# Shaping a nanobody against a response regulator

The surface this nanobody covers lies mainly on two helices of a response regulator from Nitrososphaerota, where charged side chains sit among hydrophobic ones. All structures and binding outcomes here are predictions, with no experimental measurement behind them.

Target: MATANKIRVLIIDDNEDVTEAVSDYIESIGDSCTSVNDGKQGLEVIKKEGHNYDAIILDLAMPDFSGYQVLESLKNQGLIEPNNIIIFTASSILDKDVQELMLIGIKTILPKPLSLEHLDETINRFRH

Starting nanobody: EVQLVESGGGLVQAGGSLRLSCVASGITSGLRFAAWYRQPPGNERDWVATIILDYIGYADSVKGRFTVSRDNAKNTLYLQMNSLEPEDTATYYCWDIVRDIWGQGTLVTVSS

Modelled complex:
């Protein structure tokens, strides 16, 4: 059987219960997960180490420094496309605004609430 | 073809106000994902404000003095600048984040 490489996931979400659940699952299947609970800290991790992650899950609705601001900063610095950015967001965003998020250069959207089935499907798209 | 044109810059004394406009043409969706940046003479561009959907964020240096707003019907982004300081002297640019298009800039000079 061909061996699958382990993947490294970064999750940026202010909800510690969400980041813990995601991290626990990913580690349980033999992959690696780093969690960050602050948008500005998350932005700095992407800038310094983004190339080390196979997938970056970014929550949009964070206090103080939102995921929208993270996206704006990354786009300005040309760091969207080199990174596999996955947006973690509620379904209340209008379809035309989802289309614009995709045009910014994110790879896909993981809908809230957290589904381990969808999470697994999403991260396996970046497995080699 | 999408184009962004900034206007409203000029010379103003410290403590004064200016309102900048950024008019987009060739867009039917409006400037829903946009930002203001500025470039002081001899320096790199610095972030000023972001407006994405209902989210608005400001750089600490302008918080409380600058207000960004948008008129979707006119495809126009505004930057109201109050209590201007000499450190605000820069060329101001609007940016369409989705299309990665910048305007030509408008010069703001704040004298002591």
């Amino acid at each position: 059987m061909a061996t699958a490489n382990k993947i490294r996931v970064l999750i940026i979400d202010d909800n510690e219960d969400v980041t813990e659940a995601v991290s626990d699952y990913i580690e349980s299947i033999g992959d690696s997960c780093t969690s960050v609970n602050d948008g500005k800290q998350g932005l700095e991790v992407i800038k310094k180490e983004g190339h080390n992650y196979d997938a970056i899950i970014l929550d949009l609705a964070m206090p103080d420094f939102s995921g929208y601001q993270v996206l704006e900063s990354l786009k300005n610095q040309g760091l969207i496309e080199p990174n596999n950015i996955i947006i973690f967001t509620a379904s209340s965003i209008l379809d035309k605004d989802v289309q614009e998020l995709m045009l910014i250069g994110i790879k896909t959207i993981l809908p809230k609430p957290l589904s381990l089935e969808h999470l697994d499907e999403t991260i396996n798209r970046f497995r080699h | 073809e999408v184009q962004l044109v900034e206007s409203g810059g000029g010379l103003v004394q410290a403590g004064g106000s200016l309102r900048l406009s950024c008019v987009a043409s060739g867009i039917t969706s409006g400037l829903r994902f946009a930002a203001w940046y500025r470039q002081p003479p001899g320096n790199e561009r610095d972030w000023v404000a972001t407006i994405i959907l209902d989210y608005i964020g400001y750089a600490d240096s302008v918080k409380g003095r600058f207000t960004v707003s948008r008129d979707n019907a006119k495809n126009t982004l505004y930057l109201q600048m109050n209590s201007l300081e000499p450190e605000d002297t820069a060329t101001y640019y609007c940016w369409d984040i989705v299309r990665d298009i910048w305007g030509q800039g408008t010069l703001v000079t704040v004298s002591s």

Residues are numbered sequentially along each chain, not by an antibody scheme. At the start, the binder's CDR2 lies over target Y68 and Q69, its CDR1 reaches target D97 to I104, and its CDR3 spans both helices. Each design mutates the running best, initially the starting nanobody, and is compared with it.

## Design 1: Y55→Q

Under Y55→Q, the interface is predicted to become much weaker. Binder Y55, in CDR2, rests against target S66, Y68 and Q69 and hydrogen-bonds to Q69. Glutamine can also form hydrogen bonds but lacks the broad ring, and the variant cannot be placed reliably on the target.

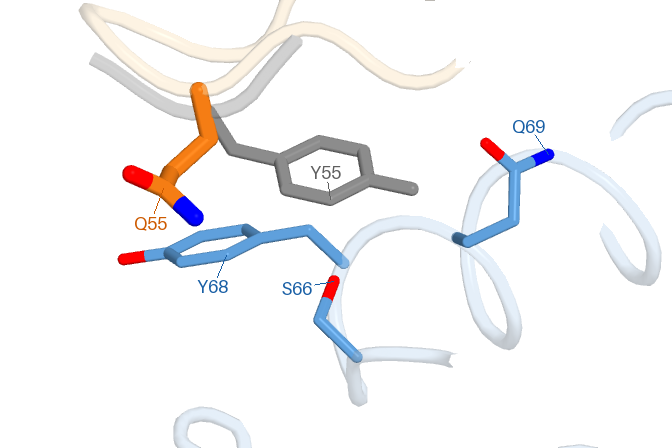
Y55→Q overlaid on the earlier pose near target S66, Y68 and Q69, with the old side chain gray, the new one orange and target residues blue. Here and below, any dashes link polar atoms that lie close in one sampled model; a bond that most other predictions lack is treated as absent in the text.

## Design 2: S29→Y/I97→Y

For S29→Y/I97→Y, the predicted binding call is a steep decline from the running best. Binder S29, in CDR1, only grazes target E100, while I97, in CDR3, fits against target E72, K75 and I104. With both enlarged, no dependable pose emerges, and either mutation could be responsible.

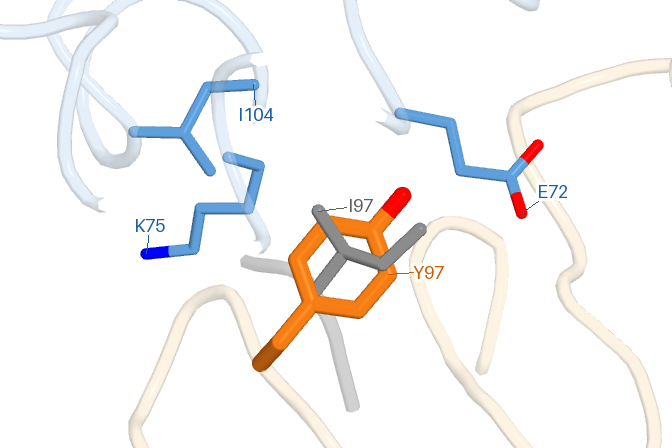
I97→Y with target E72, K75 and I104.

## Design 3: V98→Q

In this model, V98→Q appears to leave the binder far worse at binding the target. Binder V98, in CDR3, nestles against target E100, L103 and I104. The variant's placement is uncertain, plausibly because a longer, polar side chain suits this largely hydrophobic patch poorly.

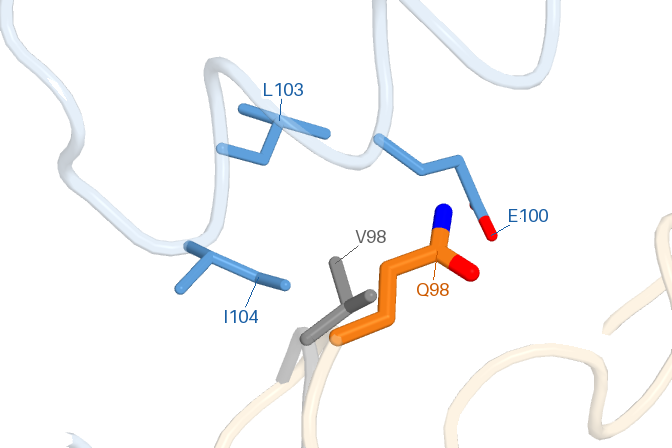
V98→Q overlaid on the earlier pose near target E100, L103 and I104.

## Design 4: A35→I

A35→I probably leaves the binder holding the target much less tightly, by prediction. The methyl group of binder A35 already touches target E72. A branched side chain may crowd that spot, although the model offers no trustworthy pose to confirm it.

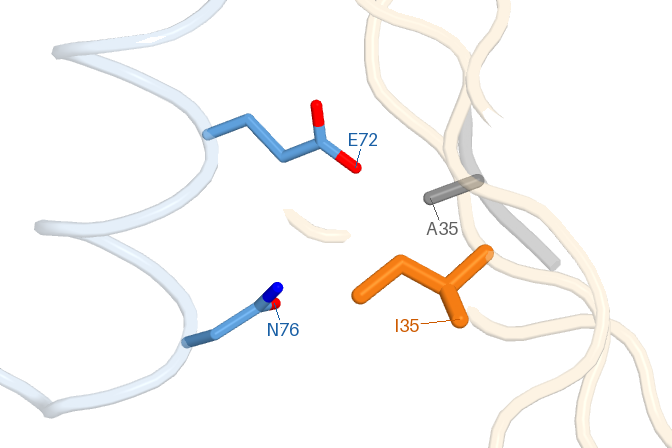
A35→I with target E72 and N76.

## Design 5: W95→L/I97→W

Variant W95→L/I97→W shows a computed gain in affinity. Binder W95 lies against target E72, K75 and N76, whereas its leucine replacement makes no consistent contact. The new W97 keeps isoleucine's contacts with target E72, K75 and I104 and adds a backbone hydrogen bond to K75.

Elsewhere, binder D100 gains a salt bridge to target K75, and binder R32 is no longer close to the like charge of target K96. Binder F33 exchanges target I104 for D97, and A35 leaves target E72. In effect the large ring moves along CDR3, perhaps to a better seat. Both mutations are carried forward into the running best.

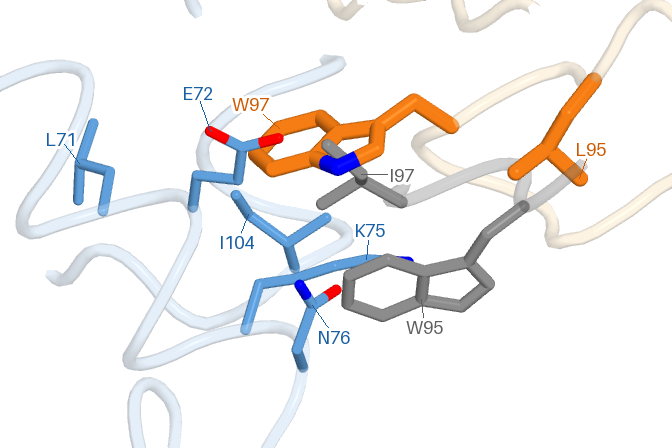
W95→L/I97→W with target L71, E72, K75, N76 and I104.

## Design 6: S29→I/F33→L

Under S29→I/F33→L, the modelled interface becomes weaker. Binder I29 merely brushes target K96 and E100, as serine does. In the same loop, L33 retains phenylalanine's contacts with target E100 and L101 but loses D97. That reduced coverage may explain the result, though the two mutations are not separated.

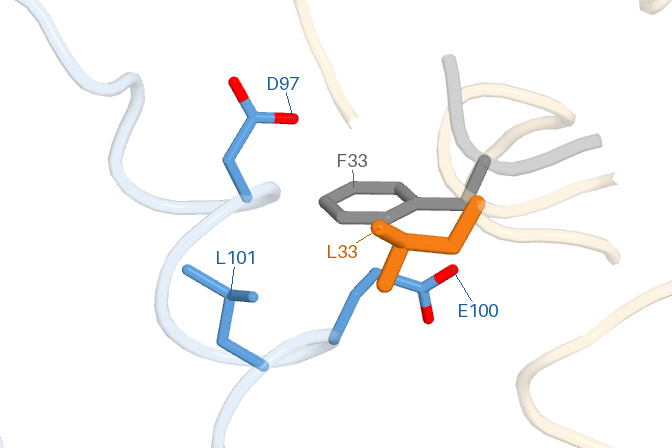
F33→L with target D97, E100 and L101.

## Design 7: W97→I

W97→I is predicted to weaken binding sharply relative to the running best. Isoleucine replaces the ring lying against target E72, K75 and I104, and the pose becomes unreliable. The variant is simply the starting nanobody with W95→L, so with leucine at binder position 95, the interface appears to depend on W97.

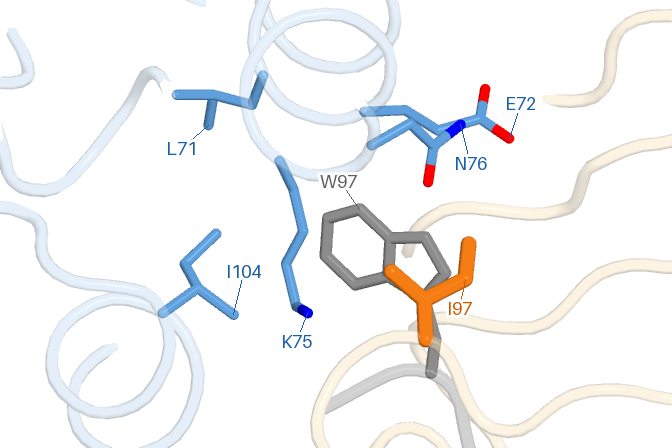
W97→I with target L71, E72, K75, N76 and I104.

## Design 8: Y55→M/R99→Y

In this model, Y55→M/R99→Y appears to make a much poorer binder. It removes both the CDR2 ring against target Y68 and Q69 and the CDR3 charge that pairs with target E100. No convincing pose remains, and the loss cannot be apportioned between them.

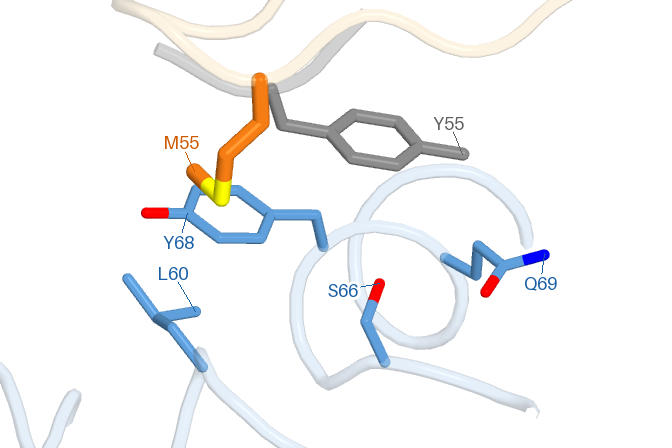
Y55→M overlaid on the earlier pose near target L60, S66, Y68 and Q69.

## Design 9: I52→E

I52→E is expected to leave the binder attached far less tightly. Binder I52, in CDR2, presses against target Y68. Burying a carboxylate beside that ring would cost it favorable interactions with water, which may be why the variant finds no well-defined position.

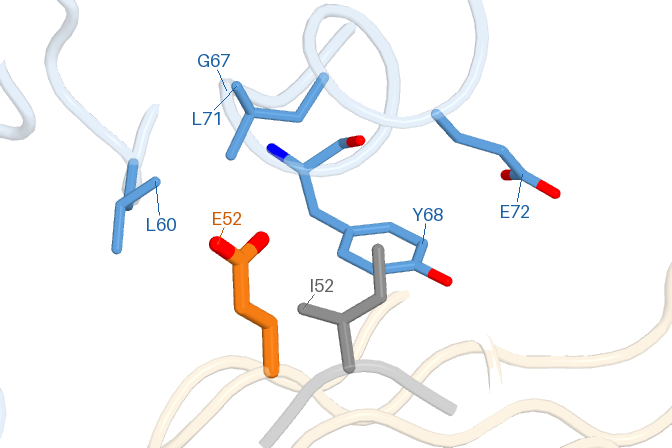
I52→E with target L60, G67, Y68, L71 and E72.

## Design 10: Y55→F

Variant Y55→F shows a large computed loss in affinity. Without the hydroxyl, the binder's ring leaves target Q69 and lies among A61, Y68, T89, A90 and S91, while binder R32 gains a hydrogen bond to the backbone of target S92. These added contacts do not explain the loss.

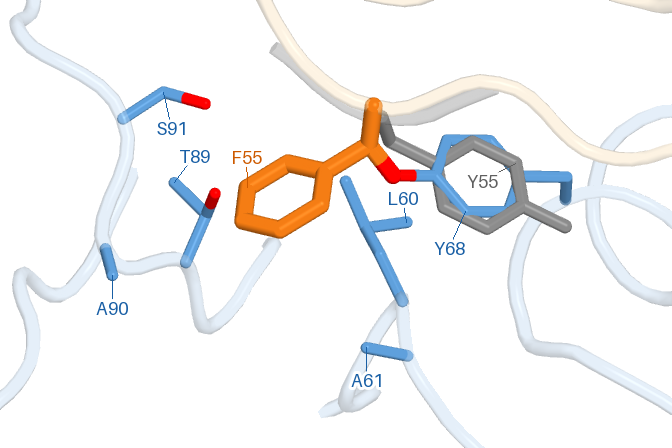
Y55→F with target L60, A61, Y68, T89, A90 and S91, the old binder overlaid on the new pose.

## Design 11: D100→E

Under D100→E, the predicted interface is neither appreciably stronger nor weaker. Either acid at this CDR3 position of the binder forms a salt bridge with target K75, whose flexible side chain presumably accommodates the extra length. The running best keeps aspartate.

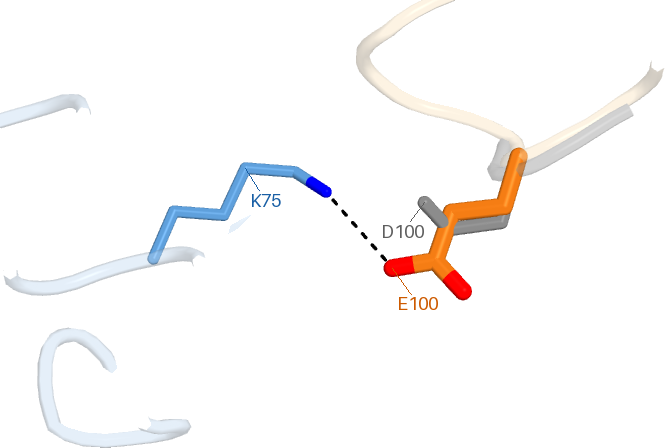
Binder D100→E with target K75.

## Design 12: T50→L/Y55→F

For T50→L/Y55→F, the prediction is greatly weakened binding relative to the running best. Binder T50, in CDR2, hydrogen-bonds to target E72; leucine cannot, and touches target Y68 instead. The pose shifts, with binder F55 meeting target L60, A61 and Y68 and making a backbone hydrogen bond to S91. Since Y55→F alone also fares very badly, the leucine's own effect is unclear.

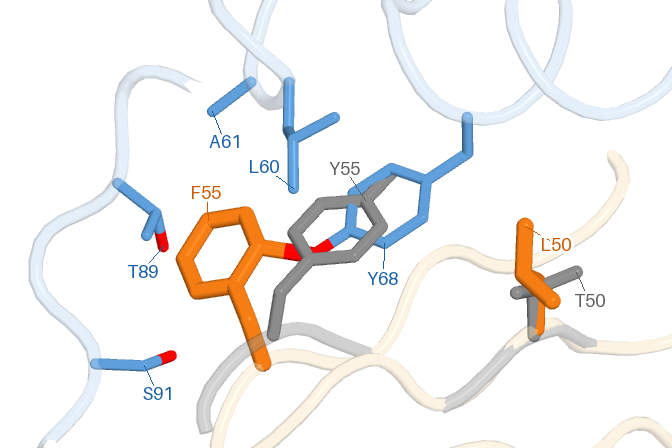
T50→L/Y55→F with target L60, A61, Y68, T89 and S91, the old binder overlaid on the new pose.

## Design 13: I52→R/L53→R

In this model, I52→R/L53→R appears to leave the binder far less able to bind. Binder I52 contacts target Y68, and L53 contacts target I93 and D97. An arginine might pair with D97, but no credible pose forms. Two long, charged side chains may be hard to accommodate in these partly hydrophobic places.

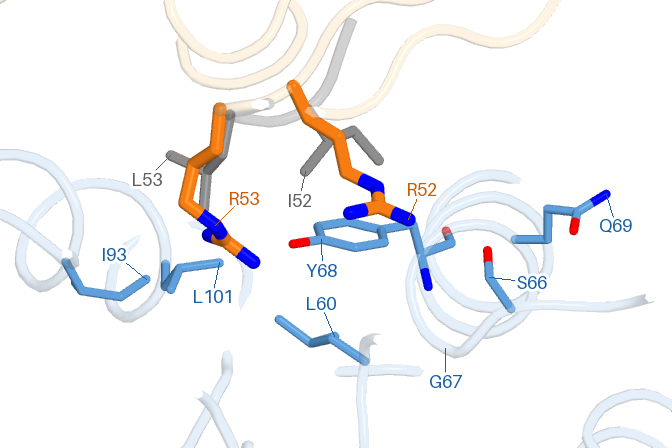
I52→R/L53→R overlaid on the earlier pose near target L60, S66, G67, Y68, Q69, I93 and L101.

## Design 14: F33→H

F33→H probably loosens the binder's hold, the model suggests. Histidine touches the same target D97, E100 and L101, but the pose moves: binder T50 loses its hydrogen bond to target E72, and Y55 leaves target Q69. New contacts with target Y68 and I87 apparently do not compensate. A smaller, more polar ring may seat CDR1 less well.

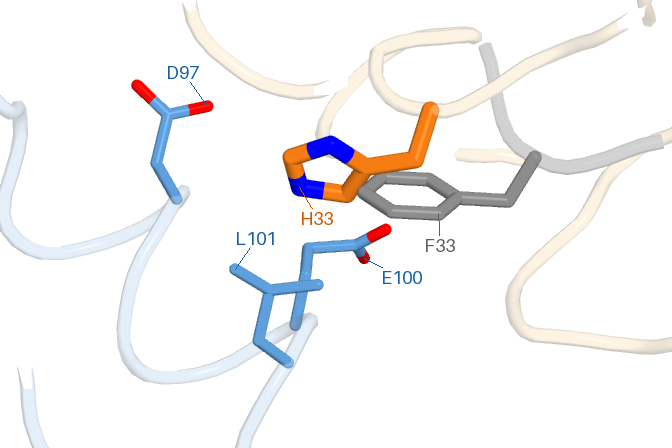
F33→H with target D97, E100 and L101.

## Design 15: Y55→E

Variant Y55→E shows a predicted gain in affinity. Where tyrosine rests against target Y68 and Q69, binder E55 makes a backbone hydrogen bond to Y68 and hydrogen-bonds to T89 in a target strand. The pose shifts, letting binder R32 and Y37 hydrogen-bond to the target's S92 backbone and E72, respectively, while binder W47 meets target Y68.

Phenylalanine reaches this region too, and glutamine fares badly in the starting background, so neither location nor polarity alone seems sufficient. The carboxylate may be an especially good partner for T89. This mutation joins the running best.

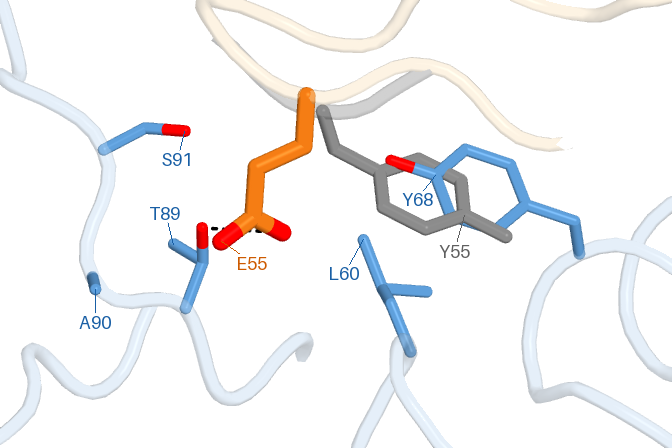
Y55→E with target L60, Y68, T89, A90 and S91, the old binder overlaid on the new pose.

## Design 16: R99→H

Under R99→H, the interface is expected to weaken. Binder R99 forms a salt bridge with target E100 and lies along L103. Histidine, shorter and mostly uncharged, scarcely reaches either, and a new contact between binder S29 and target E100 does not appear to make up the difference.

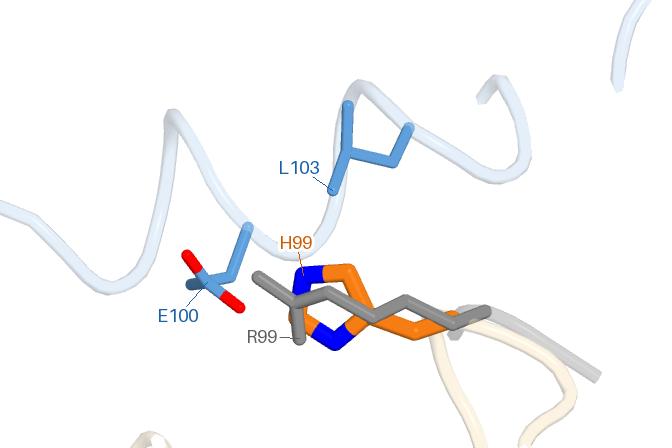
R99→H with target E100 and L103.

## Design 17: R99→L

For R99→L, the computed call is weaker binding than the running best. Leucine forfeits the salt bridge to target E100 and only skims L103, while binder V98 loses touch with target L101 and I104. Together with the histidine result, this suggests that arginine's charge and reach both help.

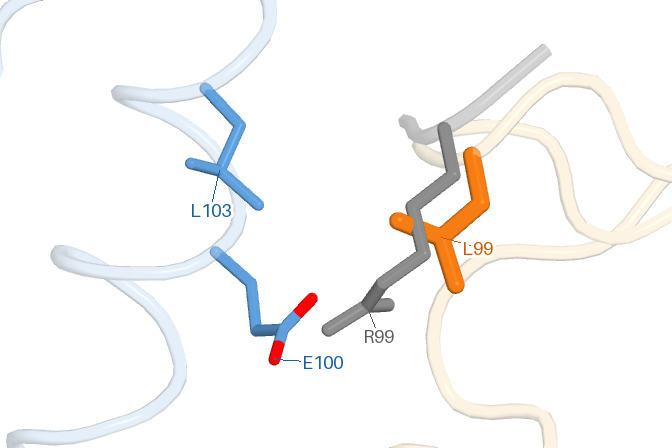
R99→L with target E100 and L103.

## The overall best

Design 15, carrying Y55→E/W95→L/I97→W, is the overall best. It has a confidently modelled interface and is predicted to bind far better than the starting nanobody.

Final nanobody: EVQLVESGGGLVQAGGSLRLSCVASGITSGLRFAAWYRQPPGNERDWVATIILDEIGYADSVKGRFTVSRDNAKNTLYLQMNSLEPEDTATYYCLDWVRDIWGQGTLVTVSS

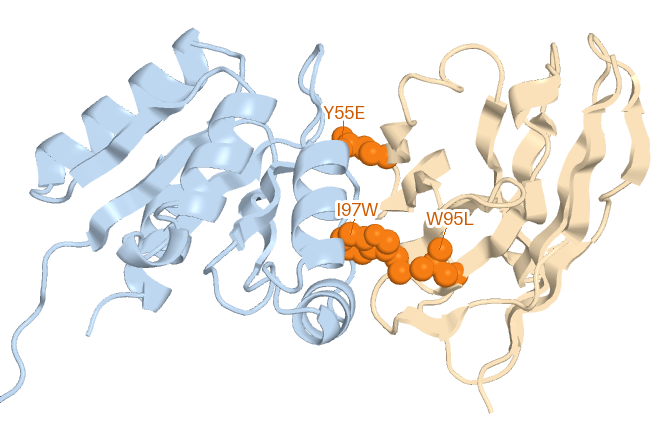
The final complex, with the target pale blue, the binder pale orange and side chains that differ from the start as orange spheres.

## What this target wants from a binder

The predictions favor hydrophobic side chains at the center of the interface. Binder W97, accompanied by L95, covers target L71, K75, I104 and I106 and hydrogen-bonds to E72. Binder V98 meets target L101, L103 and I104, F33 covers target D97, E100 and L101, and I52 sits against target L60, Y68 and I87.

Around these, the favored polar groups have specific partners: binder E55 with target T89, R99 with target E100, and either acid at binder position 100 with target K75. In the final model, binder R32 also pairs with target D97, and binder Y37, W47 and T50 hydrogen-bond to target E72.

On the binder, the predictions argue against charge at position 52, glutamine at 98, added bulk at 35, histidine at 33, phenylalanine or glutamine at 55, and giving up W97 or R99. They favor matching each side chain to its neighbors over simply making more contacts.